# A minibinder at the surface of a Verrucomicrobiales RNase III domain-containing protein

The target, an RNase III domain-containing protein from Verrucomicrobiales (possibly a single domain of it): MNRHIDKATEERLRIEAWVGDAILALYVREWILAEEGAINGKLFVEFTSNDFLRRTGNATGVEAEIGRMFKAEGLEAAYAWIEQNLRPRMEERWHTLRRKALR

The starting design, an 84-residue minibinder: SQRQKNYRIHISGTKNSIKYYKNRLKKLQNSPKAGSPSIKKYAANVKTLIKRRQKELKELQALFKEVKAADAAAIAAGIDPDDQ

In silico complex, binder last:
């Protein structure tokens, strides 16, 4: 039961999510450039949106986990987390869009 | 035709994705932390992704050949491939 989150815990989560947001943005932008060869702002907004992240967990919590992983183990560990926990849904959605574009 | 252009874009993107993951795998294998459980798991996932992207590339190339054949048939019949 999570009725009490003190101010220090809330601030720590916000700081971690602040960092995690930037790392997720970098990952998604690099992935879109690699897969499509061009900027796609609409897809970027979708894959970094709170609605999209909520399919995995609380959106701030997801970003905080990425930031925590980065701080503890570096960029490759944070990317590993994204690859395992977010990438399958990104890939599924992207394949759906690709099939529509190829018709 | 527009379908051929779209297939060329996606084939190029898939080739670039394979290159990206091969480079990522090389960096993970050369990392000072290469022995750690999280890096070993990431490297294994990247190897799986490379194999999957290579399979997807073969499928895209096969479909692209079908699109080229369909476009050629349409042209021979006096039909604009983009109006199909």
């Amino acid at each position: 039961m999570n009725r009490h989150i003190d101010k220090a815990t809330e601030e720590r989560l916000r700081i971690e999510a602040w960092v995690g947001d930037a790392i997720l943005a970098l990952y998604v932008r690099e992935w879109i450039l690699a897969e499509e060869g061009a900027i796609n702002g609409k897809l970027f907004v979708e894959f970094t949106s709170n609605d999209f992240l909520r399919r995995t967990g609380n959106a701030t919590g997801v970003e905080a986990e990425i930031g925590r992983m980065f701080k503890a183990e570096g960029l490759e560990a944070a990317y590993a987390w994204i690859e395992q926990n977010l990438r399958p849904r990104m890939e599924e959605r992207w394949h759906t869009l690709r099939r529509k574009a190829l018709r | 035709s527009q379908r051929q252009k779209n297939y060329r874009i996606h084939i190029s993107g898939t080739k670039n994705s394979i290159k990206y993951y091969k480079n990522r795998l090389k960096k993970l294998q050369n990392s000072p932390k290469a022995g750690s459980p999280s890096i070993k798991k990431y490297a294994a996932n990247v190897k799986t992704l490379i194999k999957r992207r290579q399979k997807e590339l073969k499928e895209l190339q096969a479909l692209f050949k079908e699109v080229k054949a369909a476009d050629a048939a349409a042209i021979a019949a006096g039909i604009d491939p983009d109006d199909q």

The site was mostly helical. It included an acidic stretch around target E35, a face running from E73 to Q84, and a stretch from R87 to L102 that mixed charged and nonpolar side chains. The binder met it with helix 1, helix 2 and the loop between them.

All structures and outcomes here were predicted by a model, and none came from an experiment. Each mutant was made from and compared with the baseline, meaning the best design so far.

## The face around target E73 and Y79

The double mutant R24L/K33E was predicted to bind about as well as the starting design. Binder R24 had rested against target Y79, whereas leucine found no lasting partner. In the loop, glutamate only grazed target E73, whose backbone had accepted a hydrogen bond from K33. Neither original contact seemed essential, and the baseline stayed.

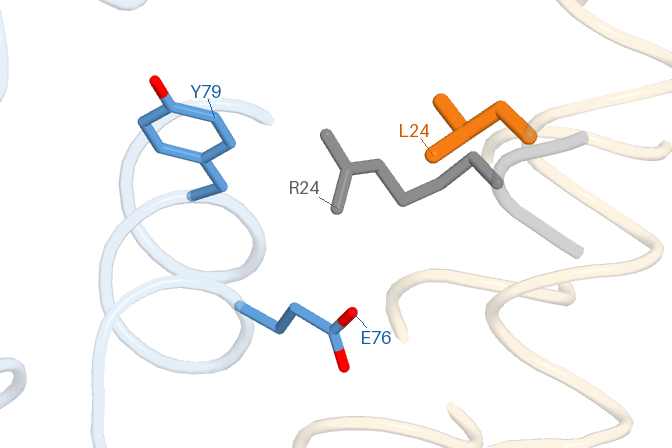
Binder swap R24L beside target E76 and Y79, with the old side chain gray, the new one orange and target residues blue. Here and below, any dashes link polar atoms that lie close in one sampled model; some don't hold up in repeat predictions, and the text doesn't count them.

R24Y/S38P also left predicted binding about the same and was not kept. The tyrosine only brushed target E76 and Y79. Proline, which lacks serine's hydroxyl, exchanged a hydrogen bond to target E73 for packing against E73 and A77.

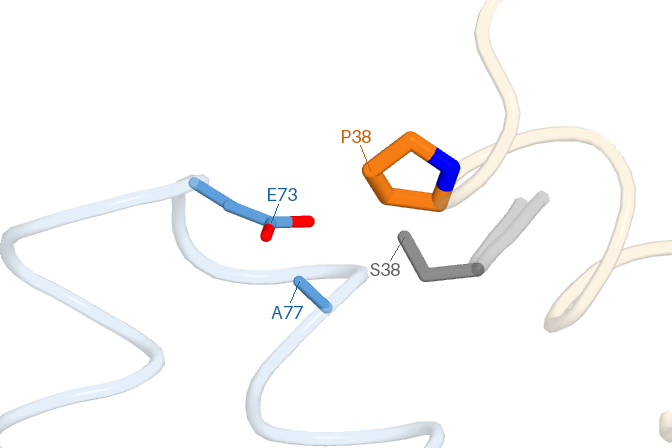
Binder swap S38P with target E73 and A77.

N16G/Y42V was predicted to diminish binding. On helix 2, Y42 had lain across target E76, Y79, A80 and E83, while N16 had hardly reached target A34. The mutant could not be placed reliably on the target. Losing the broad aromatic ring was a plausible cause, but glycine could also have loosened helix 1.

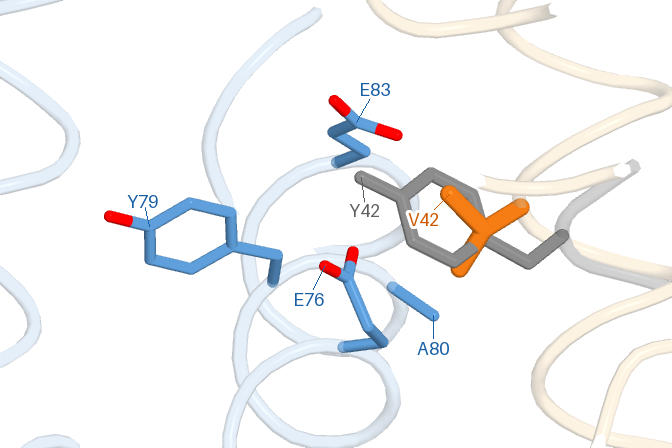
Binder swap Y42V with target E76, Y79, A80 and E83.

K33R made little difference to predicted binding. Arginine preserved the loop's hydrogen bond to the backbone of target E73 and added packing there, while binder Y21 lost its hydrogen bond to target R87. The baseline kept its lysine.

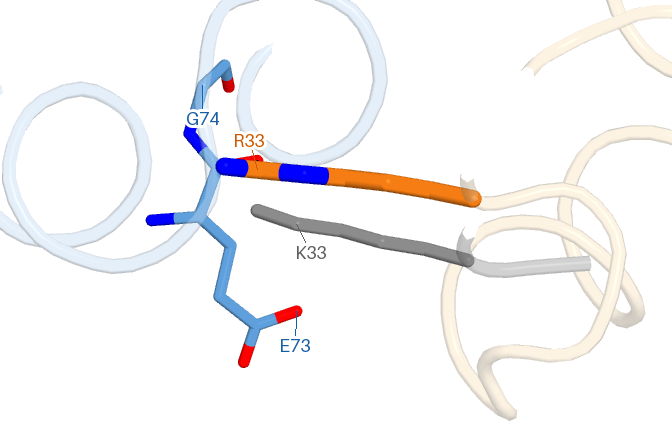
Binder swap K33R with target E73 and G74.

## The flanks, near target L102 and E76

With R3H, predicted binding held steady. Binder R3 had only skimmed target L102 and R103, and histidine formed a hydrogen bond to the L102 backbone. That added bond brought no evident advantage, and the swap was dropped.

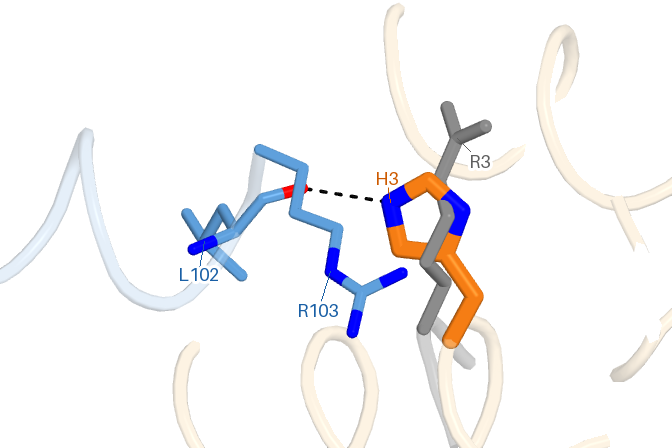
Binder swap R3H with target L102 and R103.

The I39V mutant was predicted to bind much like the baseline and did not replace it. Valine, a carbon smaller, gave up most of isoleucine's contact with target E76, while binder K41 gained a hydrogen bond to target Q84.

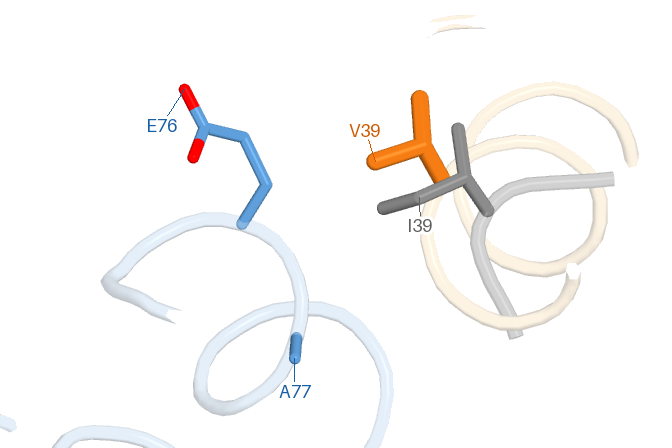
Binder swap I39V with target E76 and A77.

N6Y gave a mutant predicted to bind more weakly. The asparagine had hydrogen-bonded to the backbone of target A101, and no dependable complex emerged with tyrosine. A short amide probably suited this close approach to the backbone better than a bulky ring.

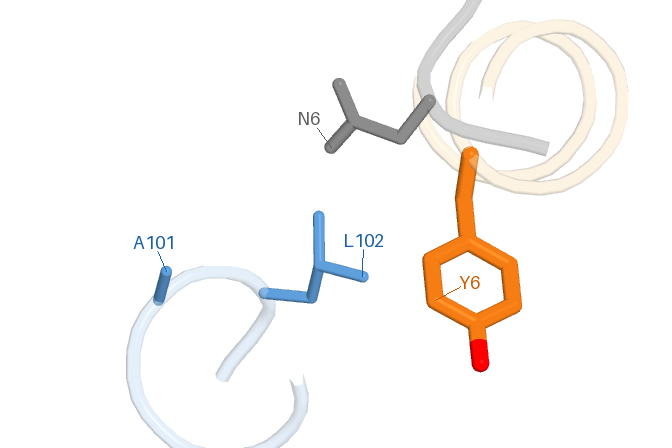
Binder swap N6Y with target A101 and L102.

## Along binder helix 2

Weaker binding was predicted for E56K/L60A. Binder E56 had hydrogen-bonded to target H95 while sitting near the similarly charged E91, and L60 had made glancing contact with target R98 and L102. Lysine might have relieved that repulsion, but the mutant's placement was too uncertain to tell. Losing the H95 bond or the leucine's bulk could each have contributed.

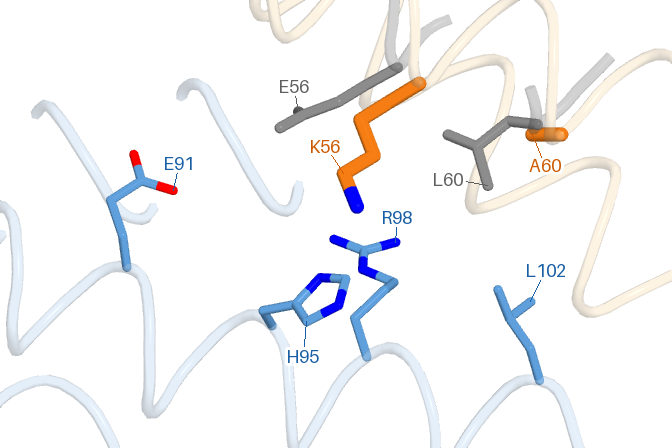
Binder swaps E56K/L60A with target E91, H95, R98 and L102.

S38M was predicted neither to boost nor to diminish binding. Methionine replaced the hydrogen bond to target E73 with nonpolar contacts to M69, A77 and A80. The trade appeared roughly even, so serine stayed.

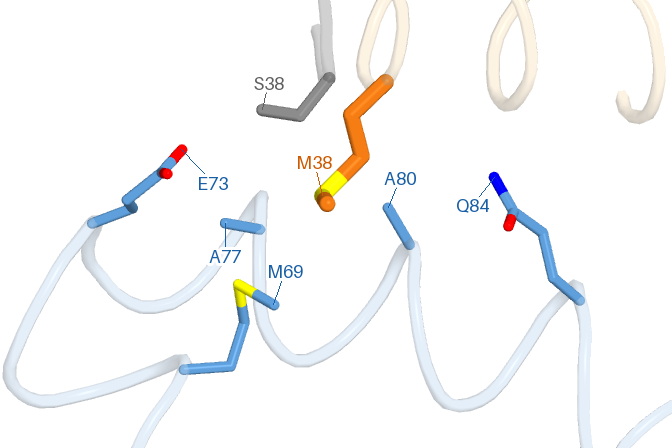
Binder swap S38M with target M69, E73, A77, A80 and Q84.

R53F/L60Y was predicted to diminish binding. Binder R53 had formed salt bridges with target E35 and E91, which uncharged phenylalanine cannot make. Their loss was a likely cause, although the mutant had no trustworthy bound structure and the larger residue at position 60 may have mattered too.

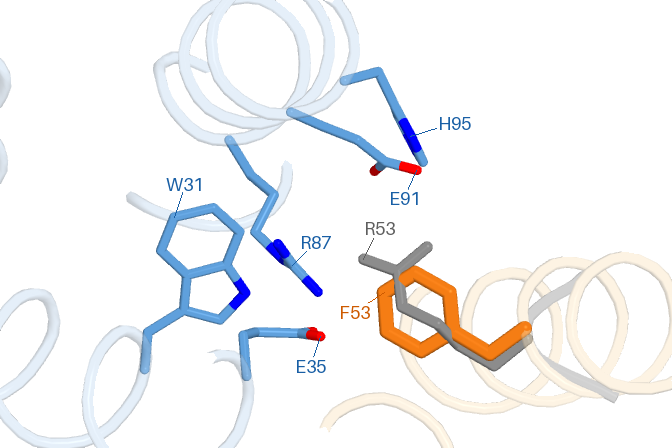
Binder swap R53F, laid onto the earlier design's pose, with target W31, E35, R87, E91 and H95.

Predicted binding was essentially unchanged by K55A, which was not retained. Neither lysine nor alanine made persistent contact with the target, consistent with a position outside the interface.

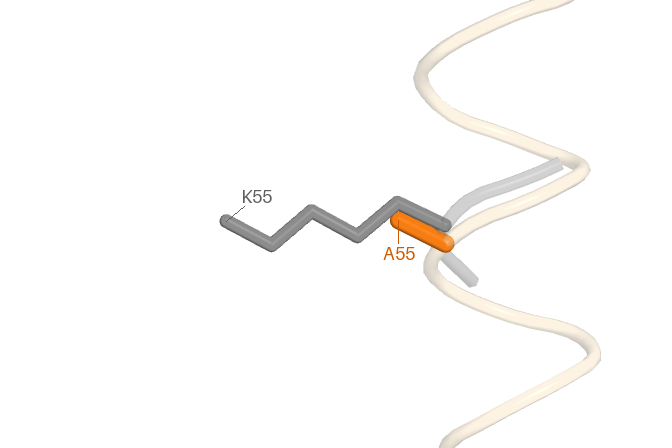
Binder swap K55A, with no target residue close enough to be drawn.

## Binder helix 1 and its surroundings

The Y21I mutant was predicted to bind more weakly. Tyrosine had both leaned on target R87 and hydrogen-bonded to it, and with isoleucine the model found no convincing arrangement. A short, branched hydrocarbon probably lacked the reach and polar tip useful here.

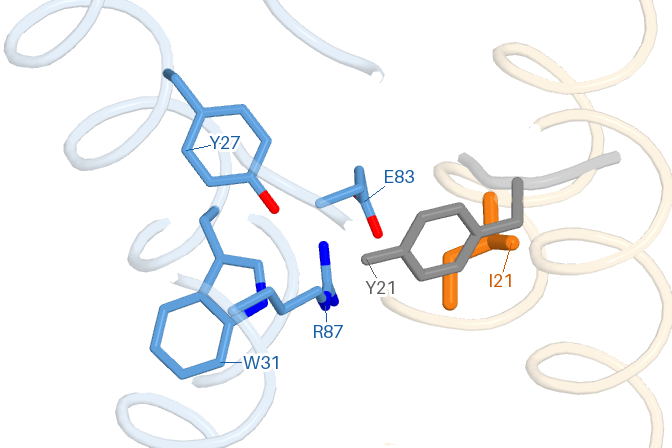
Binder swap Y21I with target Y27, W31, E83 and R87.

R24F, too, was predicted to diminish binding, leaving the starting design as the baseline. Arginine had lain against target Y79, and the mutant could not be positioned with confidence. The contacts did not explain this result, since leucine and the very similar tyrosine had been tolerated here, albeit in double mutants.

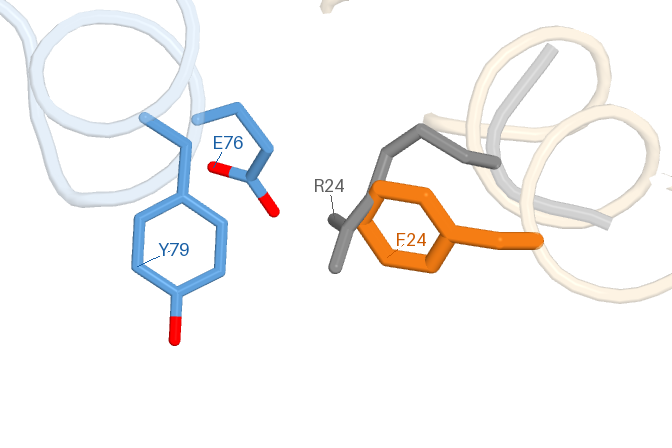
Binder swap R24F with target E76 and Y79.

H10F/G13S was predicted to boost binding and became the baseline. Phenylalanine retained histidine's packing against target R98 and L102, extended it to A101, and hydrogen-bonded to R98 through its own backbone. Where glycine had scarcely met target A34 and E35, serine bonded to the E35 backbone and pressed against E36. Elsewhere, binder R53 settled against target W94, and binder Y21 lost its bond to target R87 while gaining packing on E35. A larger nonpolar ring and an added hydroxyl could both have improved the fit, but neither was tested alone.

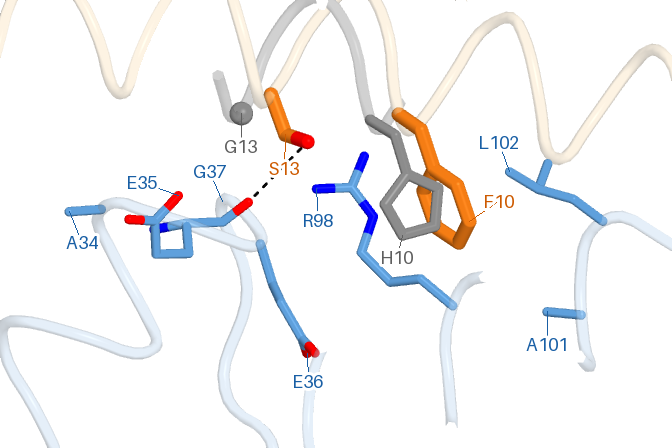
Binder swaps H10F/G13S with target A34, E35, E36, G37, R98, A101 and L102.

Adding Y21R produced a mutant predicted to bind more tightly still, and it was carried forward. In the baseline, Y21 had hydrogen-bonded to target W31 and E35 and rested against the latter. Arginine instead made a salt bridge with E35. Binder N16 also gained a bond to the backbone of target A34, and binder R53 no longer sat close to the positive target R87. Taken with Y21I, this suggested that the position favored a long side chain with a polar end, especially one complementing E35's charge.

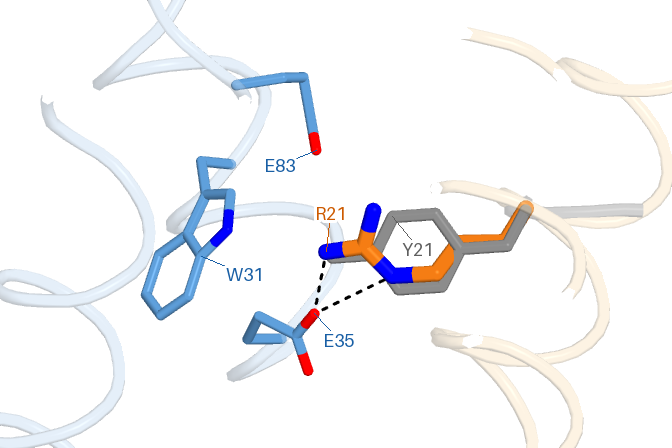
Binder swap Y21R with target W31, E35 and E83.

On that baseline, R24K/S38T was predicted to boost binding, and both swaps were kept. Binder R24 had by then formed a salt bridge with target E30 alongside its Y79 packing, whereas lysine merely brushed Y79. Binder S38 had been only loosely near target E73, A77 and A80, but threonine nestled against A77. Binder K41 also gained a hydrogen bond to target Q84. Threonine's extra methyl group may have helped, yet proline and methionine had reached A77 without a predicted gain. The contacts therefore did not fully explain the outcome, and neither swap could take sole credit.

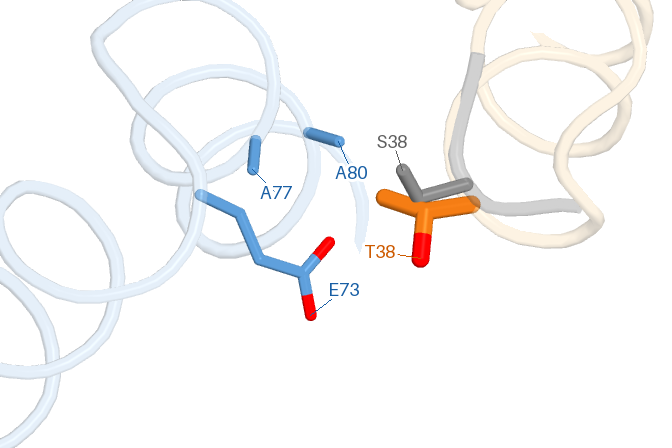
Binder swap S38T with target E73, A77 and A80.

## The whole interface

The best design carried H10F/G13S/Y21R/R24K/S38T. It was predicted to bind far more tightly than the start, with a confidently modelled interface.

Its sequence: SQRQKNYRIFISSTKNSIKYRKNKLKKLQNSPKAGSPTIKKYAANVKTLIKRRQKELKELQALFKEVKAADAAAIAAGIDPDDQ

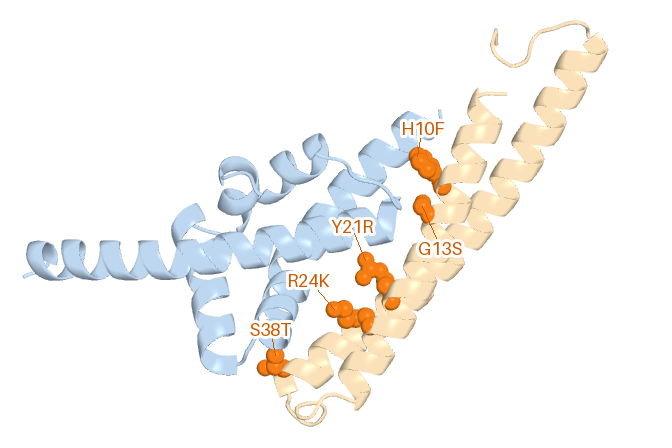
The final complex, with the target pale blue, the binder pale orange and side chains that differ from the start shown as orange spheres.

The predictions favored a binder that offered positive charge to the target's glutamates, with R21 meeting target E35, R53 bridging E35 and E91, and R52 meeting E91. They also favored an aromatic ring on each flank: binder F10 against target R98, A101 and L102, and binder Y42 across target Y79, A80 and E83. Small polar side chains at binder positions 6 and 13 suited the target backbone at A101 and E35. The support for F10, S13, Y42 and R53 came from paired swaps, as did that for K24 and T38, and R52 was never varied.

Binder positions 3, 33, 38, 39 and 55 tolerated the swaps tried. The predictions argued against a bulky ring at 6, a short nonpolar residue at 21 and phenylalanine at 24, as well as the combinations that shrank Y42, removed the charge of R53 or reversed that of E56.